The target is a DJ-1/PfpI domain-containing protein from a bony vertebrate (Euteleostomi), and the sequence used here may be one domain of it.

Target sequence: MARKHLKPPVSAEEEDVEEEGVLPADRSAMLTLLHRCSRNFLTFSTIQAGNRSYYTTQMGKRVAVVLAGCGVYDGSEIHEASAVLVHLSRRGASVNMFAPNIDQMHVVNHLKGEPSEEKRNVLVESARLARGDIQDLSKLSVKDHDAVIFPGGFGAAKNLCTWAMQGKDCSVNDEVKATLQAFHGEGKPIGLCCISPVLAAKVYPDTTDTAAAINQLGCKHVSKGVSESHVDEKNKLVTTSAFMCKAPIHEIFDGIGAMVQDVLKLA

The site combines helices with several loops, and the binder is a nanobody of 117 residues.

Starting nanobody: EVQLVESGGGLVQPGRSLTLSCAASGFDVAYASMGWYRQAPGKQRELVAAIMEHFTRYADSVKGRFTISRDNAKNSIYLQMNSLRPEDTALYYCAARDLLTLEEEYWGQGTQVTVSS

The two are predicted to dock like this:
Amino acid sequence: MARKHLKPPVSAEEEDVEEEGVLPADRSAMLTLLHRCSRNFLTFSTIQAGNRSYYTTQMGKRVAVVLAGCGVYDGSEIHEASAVLVHLSRRGASVNMFAPNIDQMHVVNHLKGEPSEEKRNVLVESARLARGDIQDLSKLSVKDHDAVIFPGGFGAAKNLCTWAMQGKDCSVNDEVKATLQAFHGEGKPIGLCCISPVLAAKVYPDTTDTAAAINQLGCKHVSKGVSESHVDEKNKLVTTSAFMCKAPIHEIFDGIGAMVQDVLKLA
Amino acid sequence: EVQLVESGGGLVQPGRSLTLSCAASGFDVAYASMGWYRQAPGKQRELVAAIMEHFTRYADSVKGRFTISRDNAKNSIYLQMNSLRPEDTALYYCAARDLLTLEEEYWGQGTQVTVSS
């Protein structure tokens, strides 16, 4: 009786049944589960739910979300990006995520606010927020979308432009500039959180509402509440302060929701 | 050109309070990781309190007695020091790192706090 041990082998965790909801034993099963959870053409029988007006009013909008990495100090702000995705989902919008395939300007130790010697890629880090469902920004076509949204985070000022180092003399990444110009030229709304309005300010310096976006970045004289959005109707630019203001996270979440709602109204 | 100017130090009796100020120029305190450090004679410089965005940290020896704060309109940070003890006697420095540029840390000249009868 060479093996009379009574405890299960290491493979016992693979033999554990009832672990429904536990990660599948193989990668093929996990990928199938994720695919089955995705919405193809039918979101669920909206026809049998009592709240059809909510879904029919906002369903079918296609929104591009442009990420700048993963983390407030060196990428996209995680809570802002998540809030954008949640609010778009709640309103029945479809989402395609994009980020530039470039070296990250900084890698920041978020615990200490110090530089790290790591090297990271903006698209690769953004995939962490997108759960892998993301494309190179060069693949973004304005024809396929009704709106574009830029969550905040210092990555918008570091990776999508050079504002972090050059302030008002910054240059905007060529693909980001082309994206902003394409949506604006098609009369499609652009949503911007937190520090991201600097992108619009540099691309459209001649507008009075661009000047208002710059003032909102200063945060000294923001007259709108943290749970609100600002709409530049002429340029179809929608902004919210998000983490530029000190507020409870749920109030910031609500402000991003207002921005998303106003973007969808303009789309 | 970055400058950090501390003020508010002085001689104070044990159990009393003092407020230090650090006025910054050349960068925006709202986008910085900033802190107060202290160095007693013959000792190493140690972190007292730090502020980054809306988060604060404190050394265990001052937790509950000291409060760091930021005023973006005045581009300044503060250290409110309550229930002061003789062992709080030190030269207090303001330090900052701009999280946007991520350049090397800047330091003020320091302000002396002396707690004694």

Residues are numbered sequentially along each chain, not by an antibody scheme. The target's helices contribute Phe154, Lys158, Trp163, Ala164, Met165 and Ile195 to the site. Its loops contribute Val72, Tyr73, much of the stretch from His106 to Pro115, Lys220, and Phe243 through Lys246. All structures and outcomes described here are computed, not measured. Each trial makes one change to the current lead, meaning the best design so far.

The first trial changes threonine 101 to asparagine in CDR3, the nanobody's third binding loop. The threonine rests against the target's Met165, and its backbone forms a hydrogen bond to His106. For this variant, we'd expect binding to be weaker than the starting design's. Asn101 still meets Met165, but the binder shifts and the hydrogen bond is lost. Threonine's branched side chain may help hold the backbone where that bond can form.

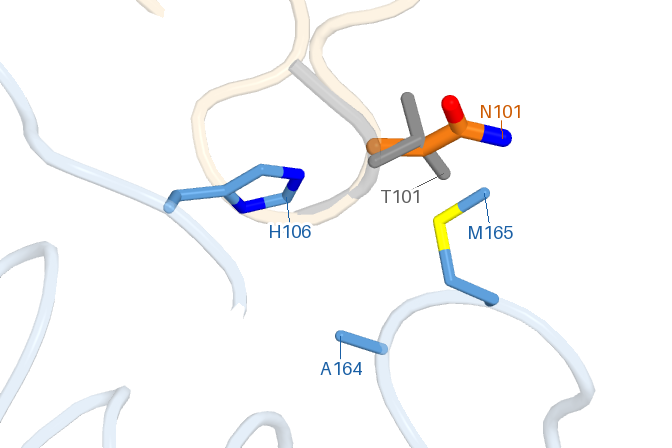
Threonine 101 to asparagine, with the old side chain in gray, the new one in orange, and the target's His106, Ala164 and Met165 in blue. Throughout, dashed lines are the polar contacts of just the one model drawn; the text counts only contacts that most of the models share.

Next comes serine 33 to leucine in CDR1, where the serine only grazes the target's Lys112 and Gly113. Relative to the current lead, this change makes the predicted interaction much weaker. The variant has no reliable modelled placement, so there are no new contacts to inspect. One possibility is that leucine needs more room than there is beside this target loop.

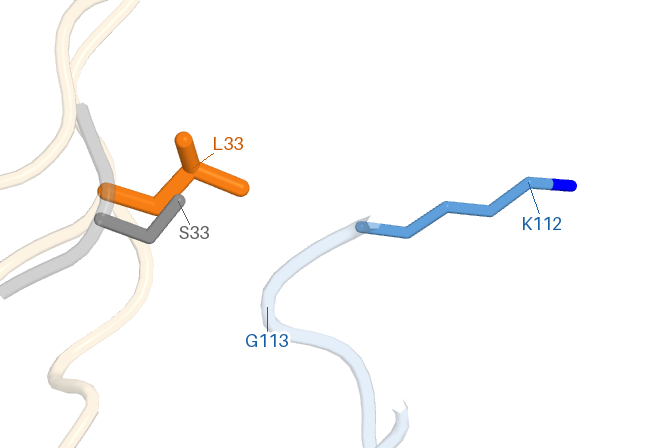
Serine 33 to leucine, beside the target's Lys112 and Gly113.

In CDR2, arginine 57 to asparagine replaces a residue that brushes the target's Leu111. Against the current lead, the variant is predicted to lose on binding by a wide margin. It cannot be placed on the target with confidence, and so light an original contact does not explain so large an effect.

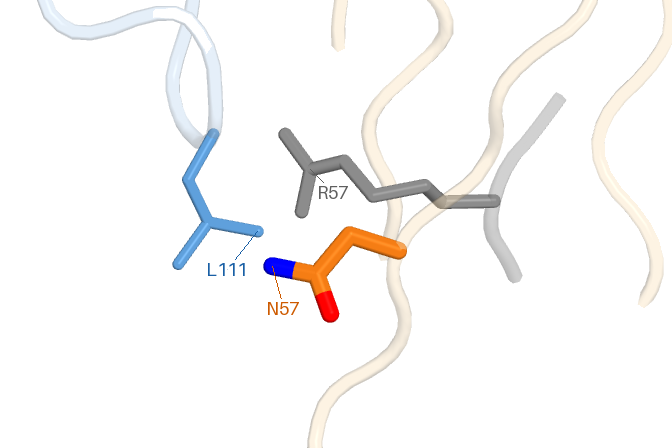
Arginine 57 to asparagine, near the target's Leu111.

Threonine 101 to glutamine returns to the CDR3 residue that touches the target's Met165 and bonds through its backbone to His106. This binder is computed to bind more weakly than the current lead. Gln101 keeps the Met165 contact and hydrogen-bonds to the backbone of the target's Ala164, while the binder's Ser33 bonds to the backbone of Lys112. However, the binder shifts, the His106 bond disappears, and the binder's Leu102 leaves Pro115. Both amide replacements therefore disturb the same arrangement, which suggests that keeping it matters more than adding hydrogen bonds.

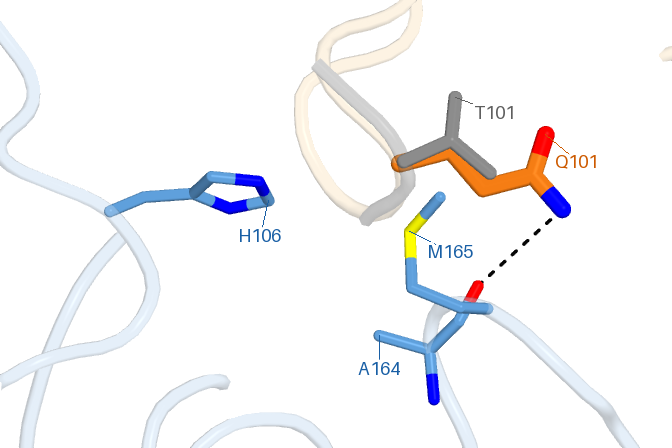
Threonine 101 to glutamine, with the target's His106, Ala164 and Met165.

Alanine 30 to phenylalanine alters a CDR1 position that has no lasting contact with the target. Here we'd expect binding to be stronger than the current lead's. Phe30 lies against the target's Met244. Elsewhere, the binder's Tyr31 reaches Ile195 and the backbone of its Leu100 bonds to His106, although its Glu53 leaves Tyr73. The large ring probably covers a nonpolar surface that alanine cannot reach. This variant becomes the current lead.

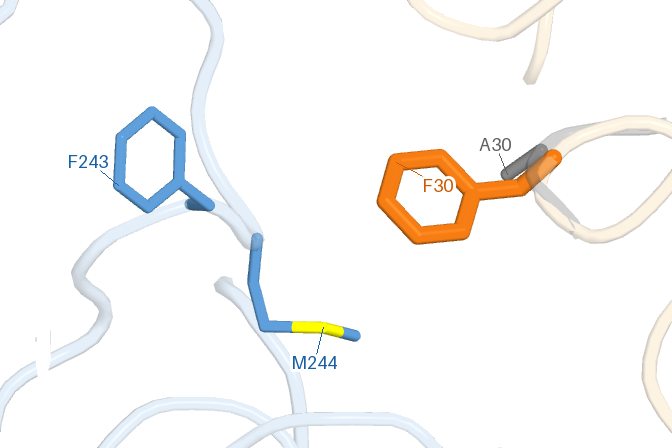
Alanine 30 to phenylalanine, with the target's Phe243 and Met244.

With Phe30 in place, the next trial changes arginine 57 to glutamine, again at the glancing contact with the target's Leu111. The modelled interaction is much weaker than the current lead's, and no dependable binding geometry emerges. Since both neutral amides fare badly, arginine's charge or length may matter, perhaps in supporting the nanobody's own loops. The target contacts leave this unresolved.

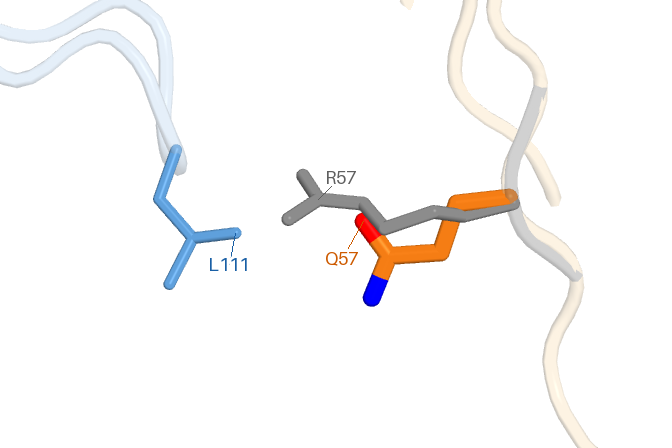
Arginine 57 to glutamine, with the variant laid onto the earlier design's pose near the target's Leu111.

Leucine 99 to valine shortens a CDR3 side chain that sits against the target's Tyr73, Gly113 and Phe154, at a position whose backbone bonds to Lys158. Against the current lead, valine likely loses heavily on predicted binding. The variant finds no convincing position on the target. Valine branches right next to the backbone, and that shape may fit poorly against the two aromatic rings.

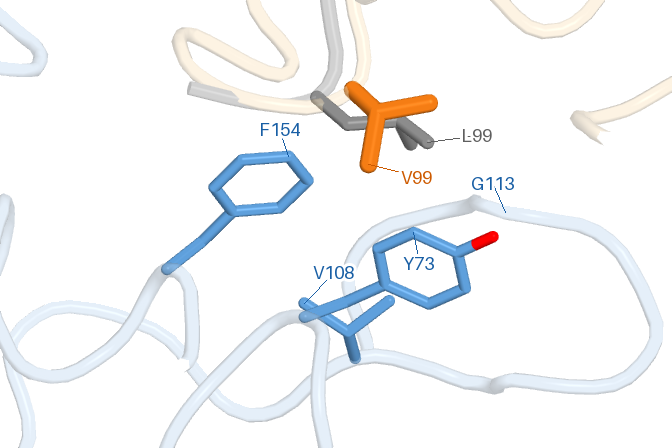
Leucine 99 to valine, among the target's Tyr73, Val108, Gly113 and Phe154.

One position along, the change is leucine 100 to tyrosine. The leucine nestles against the target's Phe154, Trp163 and Ala164, with a backbone hydrogen bond to His106. This binder is predicted to bind far more weakly than the current lead. Its placement is uncertain, but a plausible reading is that the long, rigid ring does not fit where leucine meets the helical surface.

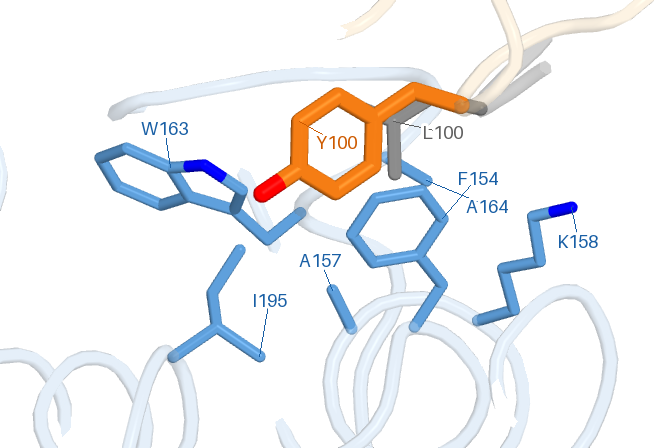
Leucine 100 to tyrosine, with target residues including Phe154, Trp163, Ala164 and Ile195.

Leucine 100 to glutamine puts a polar side chain at that same contact with the target's Phe154, Trp163 and Ala164. For this variant, we'd expect much weaker binding than the current lead's. Again, no trustworthy complex results. Glutamine is close to leucine in size, but burying its amide among nonpolar groups is probably costly. Taken with tyrosine, it suggests that this position needs both a suitable shape and a hydrophobic surface.

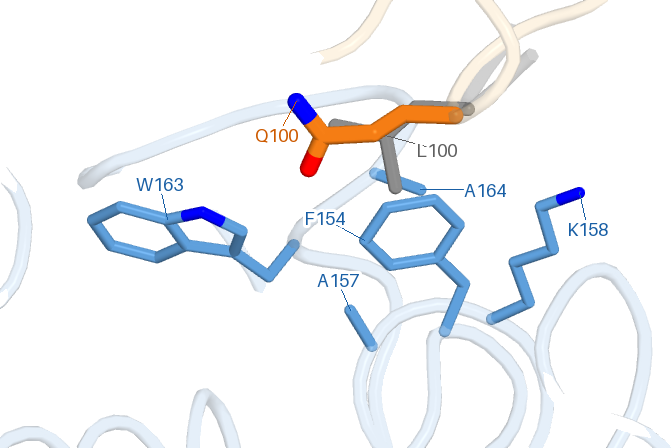
Leucine 100 to glutamine, with the target's Phe154, Ala157, Lys158, Trp163 and Ala164.

Also in CDR3, leucine 102 to methionine changes a residue that leans on the target's His106, Val108 and Pro115. Relative to the current lead, this makes the predicted interaction stronger. Met102 keeps those partners and adds Glu114. The binder's Glu53 and His54 regain contact with the target's Tyr73 and Lys246, respectively, while its Leu100 loses the backbone bond to His106. Methionine's longer, flexible chain may follow this target loop more closely. The change is carried forward alongside Phe30.

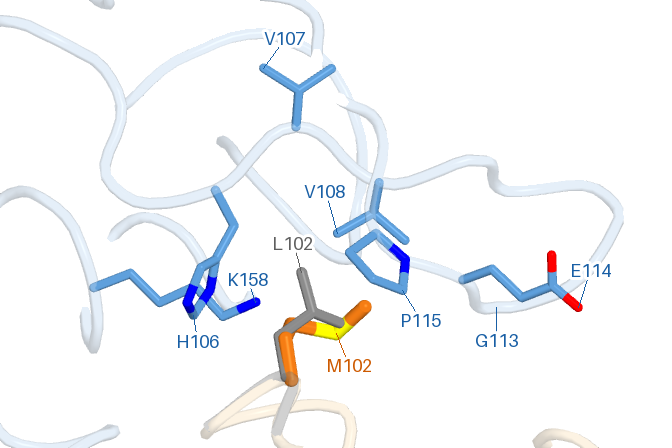
Leucine 102 to methionine, with target residues including His106, Val108, Glu114 and Pro115.

Phenylalanine 30 to threonine replaces the CDR1 ring, which now touches both Lys220 and Met244 on the target. Against the current lead, threonine is expected to lose on binding. Thr30 makes no persistent contact, and the neighbouring Tyr31 loses the target's Trp163 and Ile195. New hydrogen bonds appear from the binder's Ser33, Glu53 and Leu100 to the target's Lys112, Tyr73 and Lys158, respectively. They apparently do not make up for the lost packing.

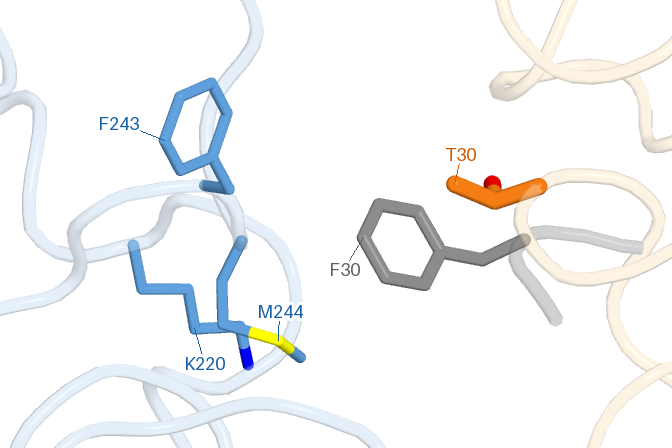
Phenylalanine 30 to threonine, with the target's Lys220, Phe243 and Met244.

Leucine 99 to isoleucine keeps the size but moves the branch of the side chain that meets the target's Tyr73, Gly113 and Phe154. This binder is computed to bind more weakly than the current lead. Ile99 retains both aromatic partners and the backbone bond to Lys158, but no longer touches Gly113. Because the two isomers are similarly hydrophobic, shape is the likely cause.

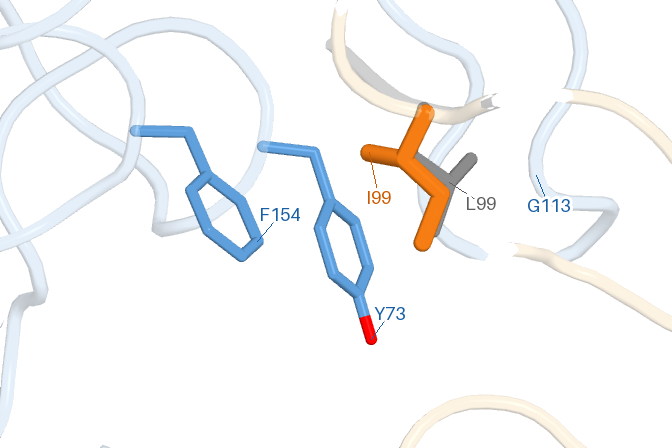
Leucine 99 to isoleucine, with the target's Tyr73, Gly113 and Phe154.

In CDR2, glutamate 53 to leucine replaces a charged residue lying against the target's Tyr73. For this variant, we'd expect stronger binding than the current lead's. Leu53 touches both Tyr73 and Phe154. The adjacent His54 gains a hydrogen bond to the backbone of the target's Phe243 and a contact with Cys245, while the binder's Met52 loses Gly113. A nonpolar side chain probably suits this aromatic patch better than a carboxylate, which prefers to stay in water. Leu53 joins the current lead.

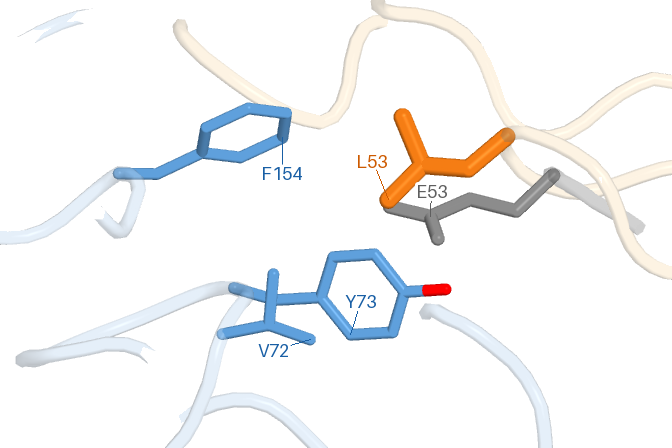
Glutamate 53 to leucine, with the target's Val72, Tyr73 and Phe154.

Leucine 99 to alanine trims the side chain facing the target's Tyr73, Gly113 and Phe154 to a methyl group. Relative to the current lead, this weakens the modelled interaction. Ala99 keeps Phe154 and the backbone bond to Lys158 but loses Tyr73 and Gly113. All three replacements suggest that leucine's combination of reach and shape fits best. Size alone cannot explain why valine, tried on an earlier lead, cost more than the smaller alanine.

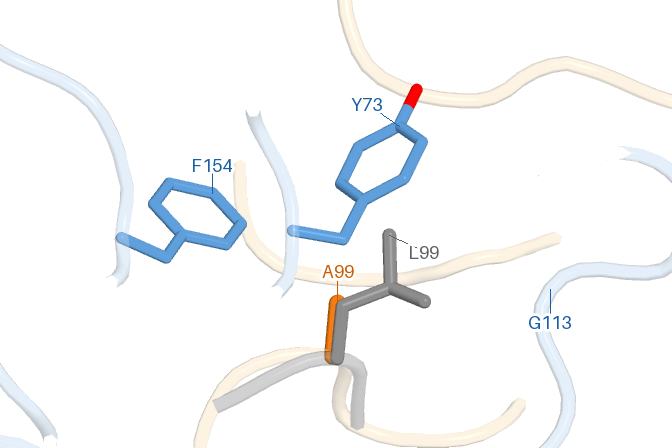
Leucine 99 to alanine, with the target's Tyr73, Gly113 and Phe154.

Phenylalanine 30 to glutamate places a negative charge where the ring meets the target's Lys220 and Met244. Against the current lead, glutamate is predicted to lose on binding. Glu30 only skims the target's Leu217, Lys220 and Met244, and the binder's Tyr31 loses Trp163. The nearby lysine does not yield a salt bridge. Like alanine and threonine, glutamate seems to lack the broad nonpolar face that suits this spot.

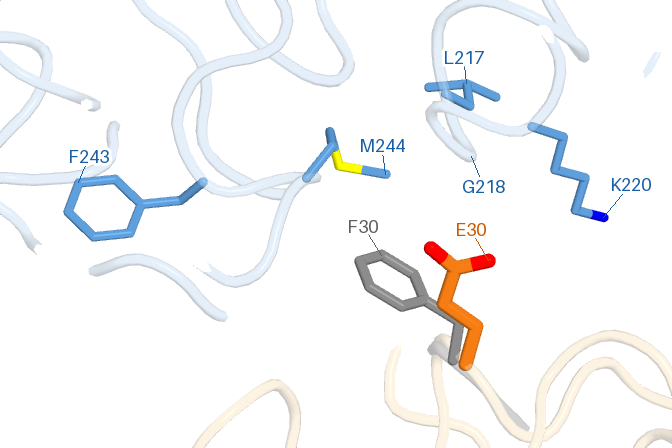
Phenylalanine 30 to glutamate, with target residues including Leu217, Lys220 and Met244.

The best design of the series combines alanine 30 to phenylalanine, glutamate 53 to leucine and leucine 102 to methionine. It ranks far above the start in predicted binding, and its interface is modelled with confidence.

Final nanobody: EVQLVESGGGLVQPGRSLTLSCAASGFDVFYASMGWYRQAPGKQRELVAAIMLHFTRYADSVKGRFTISRDNAKNSIYLQMNSLRPEDTALYYCAARDLLTMEEEYWGQGTQVTVSS

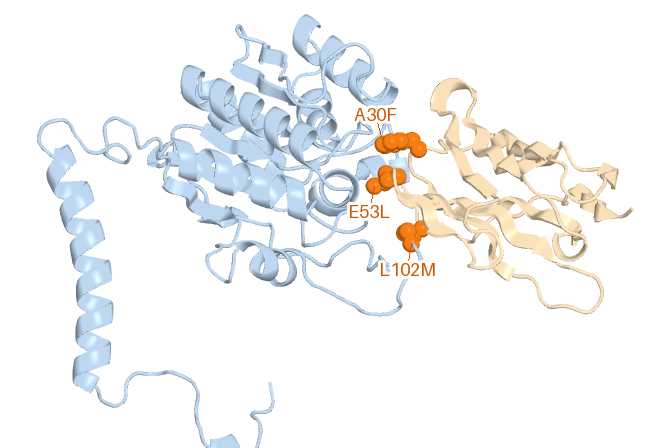
The whole final complex, with the target in pale blue, the binder in pale orange, and the side chains that differ from the start as orange spheres.

For this target, the predictions favor a closely fitted hydrophobic surface around its Phe154 and Tyr73. In the binder's CDR3, that means leucines at 99 and 100, threonine at 101 with its backbone bond to the target's His106, and a flexible methionine at 102 along the loop running to Pro115. In CDR1, they favor an aromatic ring at 30 against the target's Lys220 and Met244, next to the binder's Tyr31, which spans Phe154, Trp163, Ile195 and Met244. In CDR2, they favor leucine over glutamate at 53. The final model also shows the binder's Asp28 in a salt bridge with the target's Lys220, and its His54 bonded to the backbone of Phe243 and Cys245, though neither position was varied.

The predictions argue against small or charged residues at binder position 30, shortening or rebranching at 99, tyrosine or a polar amide at 100, and amides at 101. They also favor keeping the binder's Ser33 and Arg57, where every replacement tried is very costly even though both residues make only faint contact with the target.